The site on Treponema pallidum small ribosomal subunit protein uS19 poses a mixed chemical problem. Lysines line a loop and a helix, and among them lie valines, prolines, a tyrosine, an isoleucine and a few glutamates. A binder has to cover the nonpolar surface while accommodating the charges around it.

The target sequence is: MSRSVKKGPFVDKKLYKRVVEMNKAANQRNKKVIKSYSRCSTIIPEMVGFTISVHNGKSWIPVYITEEFVGHKLGEFSPTRVFRGHSGSDKKVGR

The starting binder is a nanobody: EVQLVESGGGVVQPGGSLRLSCAASGFTFSDYTLYWYRQAAGIERELIASIYVAGFAYYVDSVKGRFTISRDNSENTMYLQMNSLRAEDTGLYYCAADDVFDDDDDLYWGQGTLVTVSS

This is the structural model for those sequences.
Amino acid sequence: MSRSVKKGPFVDKKLYKRVVEMNKAANQRNKKVIKSYSRCSTIIPEMVGFTISVHNGKSWIPVYITEEFVGHKLGEFSPTRVFRGHSGSDKKVGR
Amino acid sequence: EVQLVESGGGVVQPGGSLRLSCAASGFTFSDYTLYWYRQAAGIERELIASIYVAGFAYYVDSVKGRFTISRDNSENTMYLQMNSLRAEDTGLYYCAADDVFDDDDDLYWGQGTLVTVSS
């Protein structure tokens, strides 16, 4: 049994591969849209500006990635039971 | 053939600075996530910093604010600028590389460069 070597925050390899591929396409008109099952992936700056549709077990929840989301996990924005787009008096994501 | 060669290690006083280099060959450098690890005597090799394809850097808490990882894709070289060095930073420093487009989790490793922080 070999032990896994820690590599930093978890980012699903298929997801990261797709992000890198789409960023390499120099066309400014390409939409940055990806579907992923990886709720446990940490959001990194290379993902900012993408819309990542994250499966919550029932449906694909589109998540537009902003700089404020960096460091959070994708699953935080694709709830499994109840959608909570904003709450409380201190909103940082407005309409 | 993938090759990684570290350099820049040496002896410095506490509070001093060193810059490590990791020269790479045999692969498309820009397609790799790159890492610095260190290994002190009697301790398992530990991650200290990562740098992603577009240059996003991650640091473990013990070096954050003191170390800066960077990459120069035109020279196929990764760097680690180490400032405010402490005795606990003493160890063998390794660079490592992960092919973004390979399904394999295995890393390519360099041979290591020794850093000694001593008064």

All structures and binding outcomes here are computed predictions, and none has been measured in an assay. Residues are numbered sequentially along each chain, not by an antibody scheme.

At the start, the binder's CDR2 lies against target Tyr16, Val20 and the stretch from Ile44 to Glu46. Its acidic CDR3 meets target Lys7 and Lys13 and sets Val100 and Phe101 against the helix. Framework residues cover target Val5 to Lys7, and Asp31 in CDR1 pairs with target Lys24.

The first mutant changes valine 53 to arginine in CDR2, and computed binding goes down sharply. Like the valine, Arg53 rests against target Tyr16 and Val20 and hydrogen-bonds to Tyr16 through its backbone. It gains a salt bridge with target Glu46, but it also brings a positive charge near target Lys24, and binder Ala54 loses its backbone bond to Glu46. The repulsion and the disturbed loop probably outweigh the new ion pair. The starting design remains the running best.

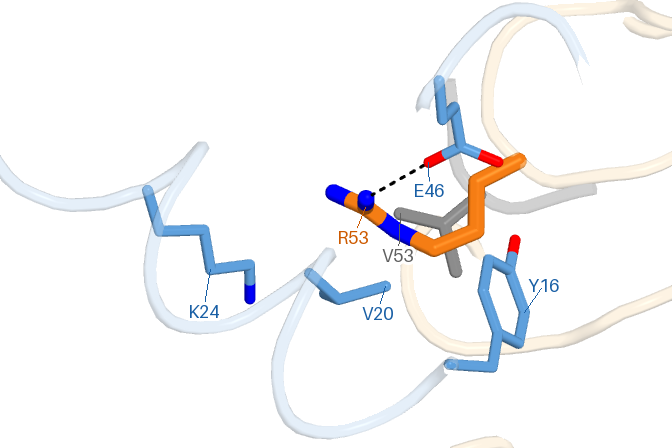
Valine 53 to arginine, with the old side chain in gray, the new one in orange, and target Tyr16, Val20, Lys24 and Glu46 in blue. Dashes in these pictures mark polar contacts in a single prediction; only those that persist from model to model count as bonds in the text.

Changing alanine 54 to leucine in CDR2, together with aspartate 104 to serine in CDR3, is expected to help. Leu54 keeps the alanine's contacts with target Glu46 and extends to Asn23, while binder Gly55 and Phe56 gain backbone hydrogen bonds to Glu46. Ser104 makes the same backbone bond to target Lys13 as the aspartate. A better-seated CDR2 is a plausible explanation, although the two changes are not tested apart. This mutant becomes the running best.

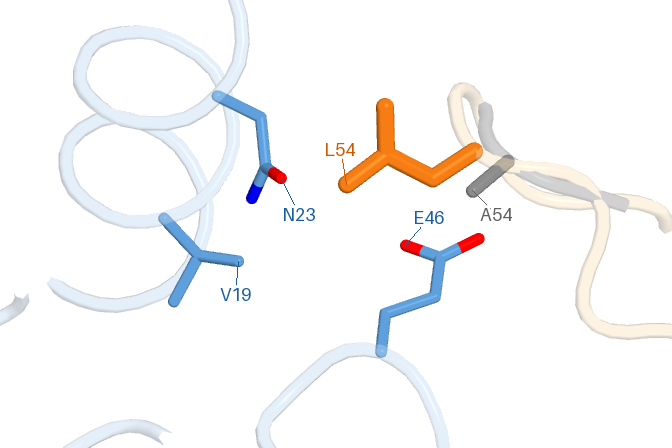
Alanine 54 to leucine, beside target Val19, Asn23 and Glu46.

With phenylalanine 56 to histidine in CDR2 and phenylalanine 101 to tyrosine in CDR3, computed binding goes far down. His56 still touches target Ile44, Pro45 and Glu46 but lacks the backbone bond to Glu46. Tyr101 holds on to target Lys17 and Glu21 while losing Val20 and Lys24. Both changes put a more polar ring on partly nonpolar surface, and either could be responsible. Neither is kept.

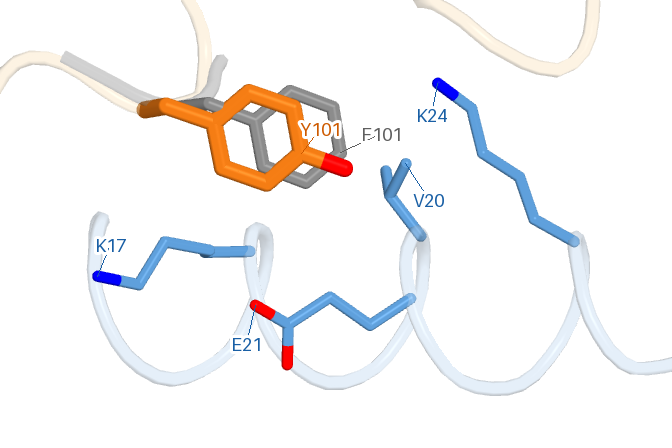
Phenylalanine 101 to tyrosine, with target Lys17, Val20, Glu21 and Lys24.

A mutant changing tyrosine 58 to phenylalanine in CDR2 leaves computed binding about the same. Either ring lies over target Gly8 and Pro9, which suggests that the hydroxyl adds little. Polar contacts shift elsewhere without a net effect, and the running best keeps its tyrosine.

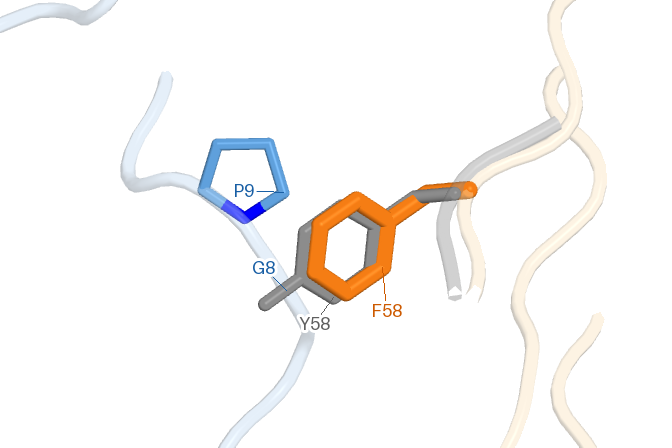
Tyrosine 58 to phenylalanine, next to target Gly8 and Pro9.

Changing tyrosine 52 to leucine, also in CDR2, is expected to hurt a great deal. The tyrosine spans target Tyr16 and Ile44, whereas the leucine touches Tyr16 and Glu46 and lets go of Ile44. Binder Leu54 picks up contacts along the target helix, but binder Ser50 loses its hydrogen bond to the backbone of target Lys7. A shorter, branched side chain seems unable to bridge this nonpolar patch as a flat ring does. Tyr52 stays.

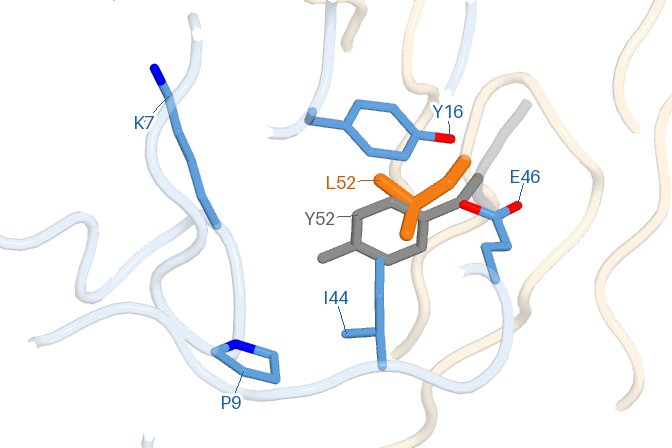
Tyrosine 52 to leucine, among target Lys7, Pro9, Tyr16, Ile44 and Glu46.

In CDR1, threonine 28 to isoleucine makes no real difference to computed binding. Neither side chain has a lasting contact with the target, so the added nonpolar bulk has nothing obvious to cover. The framework trades some contacts with target Val5 to Lys7 for others with Met1 and Ser2. The change is not carried forward.

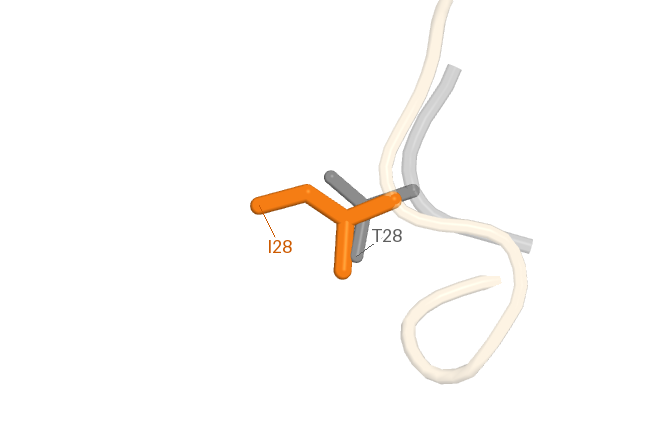
Threonine 28 to isoleucine, with no target residue near enough to be drawn.

When tyrosine 52 to leucine is paired with aspartate 102 to serine in CDR3, computed binding goes down steeply. Leu52 again exchanges target Ile44 for Glu46, and binder Phe101 slips off target Val20 and Lys24. Ser102 preserves the aspartate's backbone bond to target Lys13. Since the leucine alone causes a large drop, it is the likely cause here, and little can be concluded about the serine. The running best is unchanged.

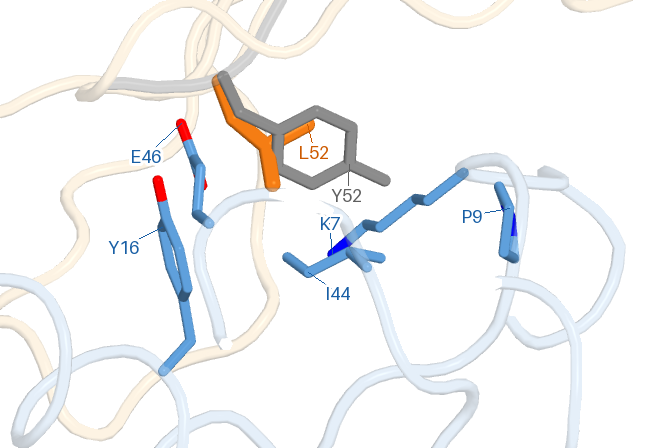
Tyrosine 52 to leucine in the double mutant, with target Lys7, Pro9, Tyr16, Ile44 and Glu46.

Two CDR3 changes, aspartate 98 to glutamate and aspartate 105 to serine, hold computed binding roughly level. In the running best, Asp98 pairs with target Lys13, and the longer glutamate reaches Lys7 too. Ser105 retains the backbone bond to target Lys7 and adds a hydrogen bond to target Arg3. These additions may be worth little in competition with water, or may be offset by the loss of a negative charge. Both changes are left behind.

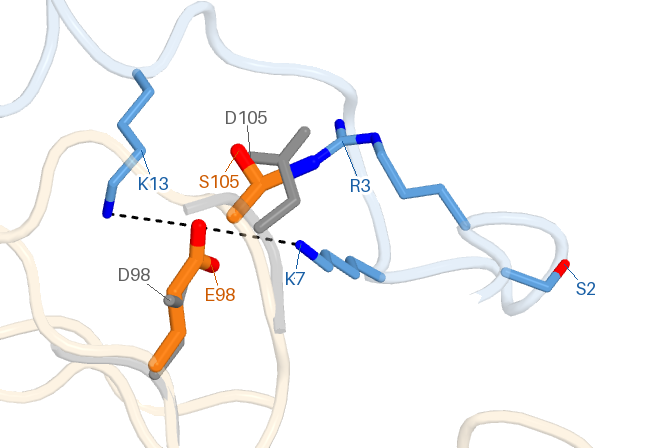
Aspartate 98 to glutamate and aspartate 105 to serine, with target Ser2, Arg3, Lys7 and Lys13.

The mutant combining tyrosine 52 to valine with leucine 54 to arginine sends computed binding far down. The original residues cover target Tyr16, Ile44, Asn23 and Glu46, but the mutant cannot be placed reliably on the target, so its contacts offer no explanation. Removing the ring and adding a positive charge near a lysine-rich surface are both plausible costs. Neither change is adopted.

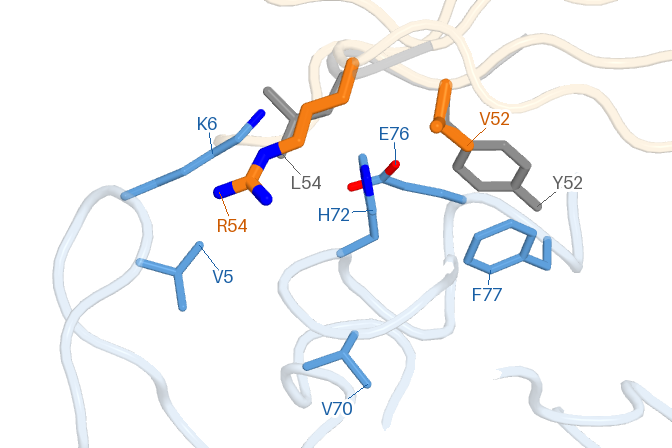
Tyrosine 52 to valine and leucine 54 to arginine, with the old binder laid onto the new pose beside target Val5, Lys6, Val70, His72, Glu76 and Phe77.

With tyrosine 52 to tryptophan, computed binding goes up. The indole keeps the tyrosine's contacts with target Tyr16 and Ile44 and also reaches Val11. Binder Ser50 loses its bond to target Lys7 and binder Phe101 its contact with target Lys24, yet the mutant still comes out ahead. Set beside the leucine result, this suggests that the patch rewards a broad aromatic surface that can join its nonpolar residues. Trp52 enters the running best.

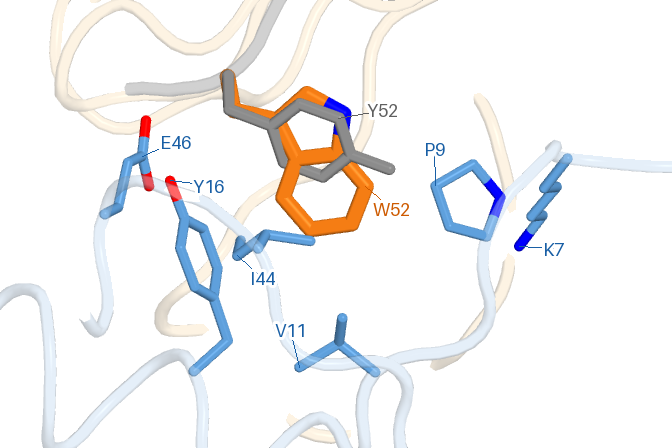
Tyrosine 52 to tryptophan, among target Lys7, Pro9, Val11, Tyr16, Ile44 and Glu46.

Changing tyrosine 32 to histidine and threonine 33 to isoleucine in CDR1 is expected to help slightly. Position 32 makes no persistent target contact with either side chain. Thr33 only grazes target Tyr16, while Ile33 settles against it, adding nonpolar cover to a ring that binder Trp52 and Val53 already touch. That contact is the likelier source of the small gain, though an indirect effect of His32 cannot be excluded. Both changes are carried forward.

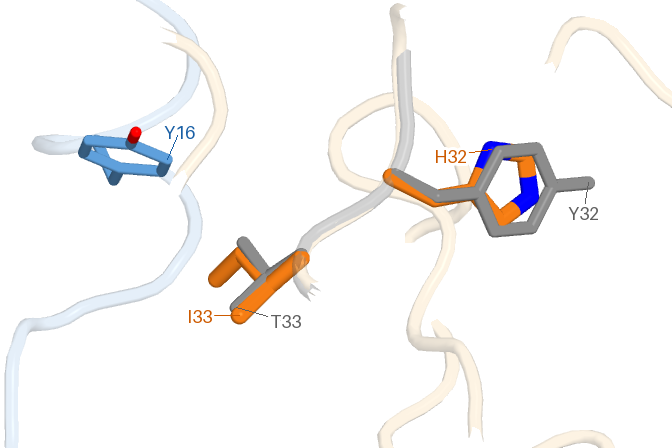
Tyrosine 32 to histidine and threonine 33 to isoleucine, with target Tyr16.

On changing phenylalanine 56 to methionine, computed binding goes down. Methionine maintains the contacts with target Ile44, Pro45 and Glu46, including the backbone bond, but misses Pro9, which the phenylalanine touches in the running best. A new salt bridge between binder Asp103 and target Lys17 does not make up the difference. A flexible chain probably covers this surface less well than a rigid nonpolar ring, and Phe56 is retained.

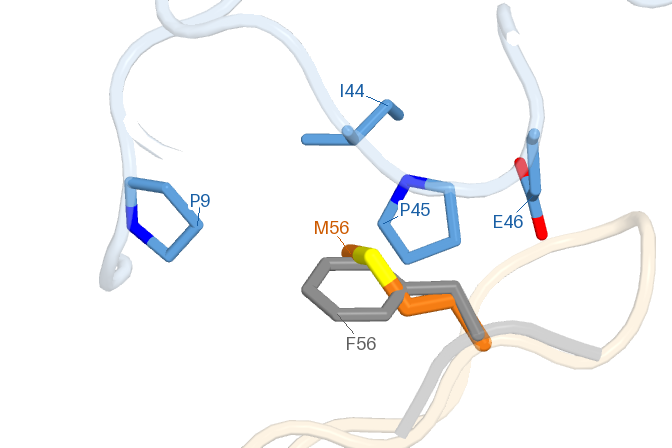
Phenylalanine 56 to methionine, against target Pro9, Ile44, Pro45 and Glu46.

Taken together, tryptophan 52 to tyrosine and phenylalanine 56 to tyrosine are expected to hurt. Tyr52 gives up target Val11, and Tyr56 gives up target Pro9 while staying on Ile44, Pro45 and Glu46. Undoing the tryptophan could explain the decline by itself, so the cost of a hydroxyl at position 56 remains uncertain. The running best stands.

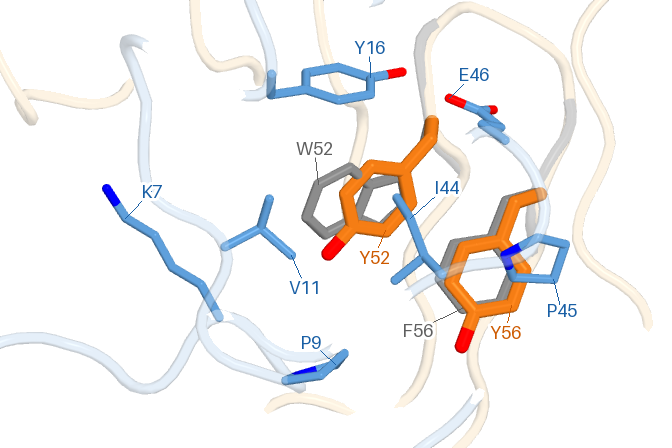
Tryptophan 52 to tyrosine and phenylalanine 56 to tyrosine, with target residues including Pro9, Val11, Tyr16, Ile44, Pro45 and Glu46.

Changing tryptophan 52 to leucine brings computed binding down by a wide margin. The leucine touches target Tyr16 and Glu46 but reaches neither Val11 nor Ile44. Its neighbours loosen too: binder Val53 stops packing against target Tyr16, Gly55 loses its bond to target Glu46, and Phe56 leaves target Ile44. The large ring therefore appears to support the rest of CDR2 as well as making its own contacts, and it stays.

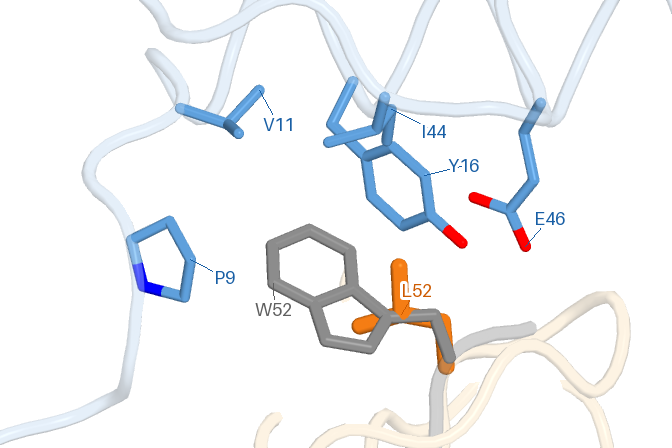
Tryptophan 52 to leucine, with target Pro9, Val11, Tyr16, Ile44 and Glu46.

After leucine 54 to asparagine in CDR2 and valine 100 to isoleucine in CDR3, computed binding is essentially unchanged. Asn54 replaces the leucine's packing against target Asn23 with a hydrogen bond and keeps the contacts with Glu46. Ile100 stays on target Tyr16 and swaps Lys17 for Val20, while binder Phe101 loses target Val20 and Glu21. These look like even trades, although opposing effects could be cancelling. The running best keeps Leu54 and Val100.

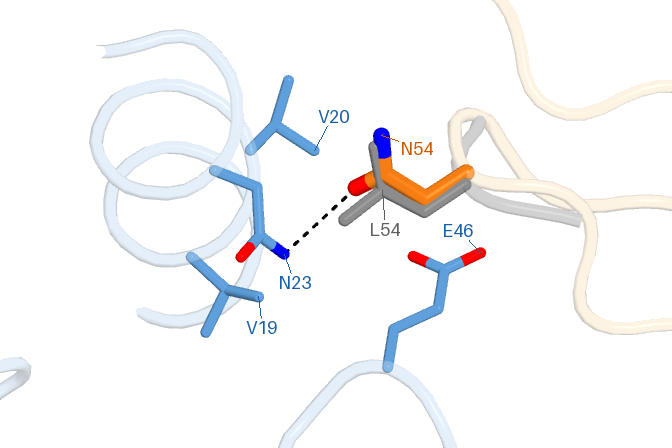
Leucine 54 to asparagine, beside target Val19, Val20, Asn23 and Glu46.

A mutant returns isoleucine 33 to threonine and tryptophan 52 to tyrosine, and computed binding goes down. Thr33 makes only glancing contact with target Tyr16, and Tyr52 falls short of target Val11. Binder Ser50 regains its hydrogen bond to target Lys7 and binder Asp103 pairs with target Lys17, but these polar gains apparently cannot replace the lost nonpolar packing. Neither reversal is kept.

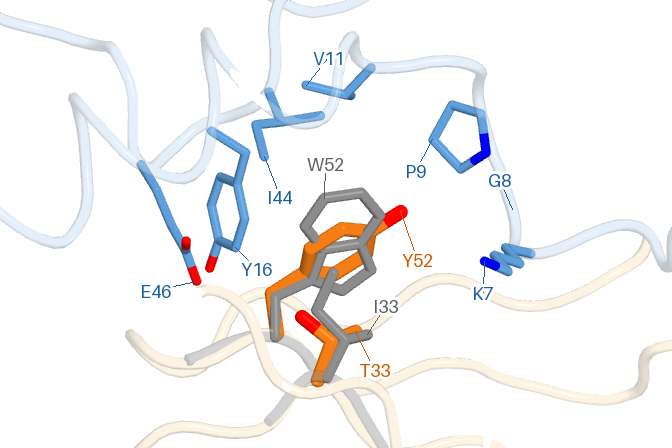
Isoleucine 33 to threonine and tryptophan 52 to tyrosine, with target residues including Lys7, Val11, Tyr16 and Ile44.

The best design overall carries tyrosine 32 to histidine, threonine 33 to isoleucine, tyrosine 52 to tryptophan, alanine 54 to leucine and aspartate 104 to serine. Its computed binding is far above that of the start, and its interface is predicted with confidence.

Its sequence is: EVQLVESGGGVVQPGGSLRLSCAASGFTFSDHILYWYRQAAGIERELIASIWVLGFAYYVDSVKGRFTISRDNSENTMYLQMNSLRAEDTGLYYCAADDVFDDSDDLYWGQGTLVTVSS

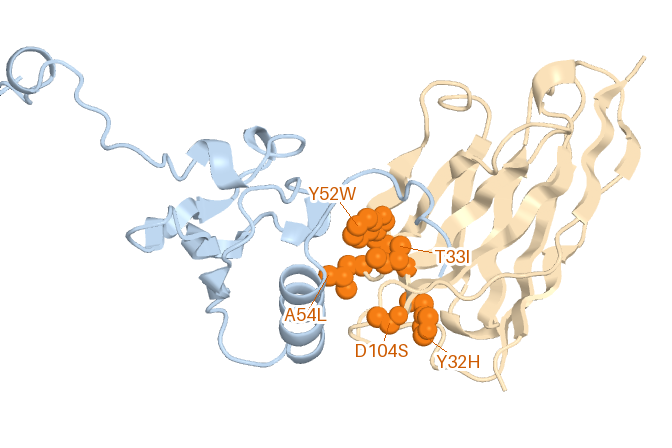
The whole final complex, with the target in pale blue, the binder in pale orange and the side chains that differ from the start as orange spheres.

The predictions favor a binder whose CDR2 covers target Val11, Tyr16 and Ile44 with a large aromatic side chain at position 52. Tryptophan does best there, tyrosine less well and leucine far worse. Around it they favor valine over arginine at 53, phenylalanine at 56 against target Pro9, Ile44 and Pro45, and backbone hydrogen bonds from positions 54 to 56 to target Glu46. Paired changes give more tentative support to isoleucine at 33, against target Tyr16, and to an uncharged side chain at 54 long enough to reach target Asn23.

Elsewhere, the favored design keeps nonpolar residues at 100 and 101 on the target helix, an acid at 98 beside target Lys13, CDR3 backbone bonds to target Lys7 and Lys13, and a ring at 58 over target Gly8 and Pro9. Extra salt bridges bring no evident predicted benefit. The changes to avoid are those that remove the ring at 52 or 56, put arginine into CDR2 near target Lys24, or make the rings at 56 and 101 more polar together.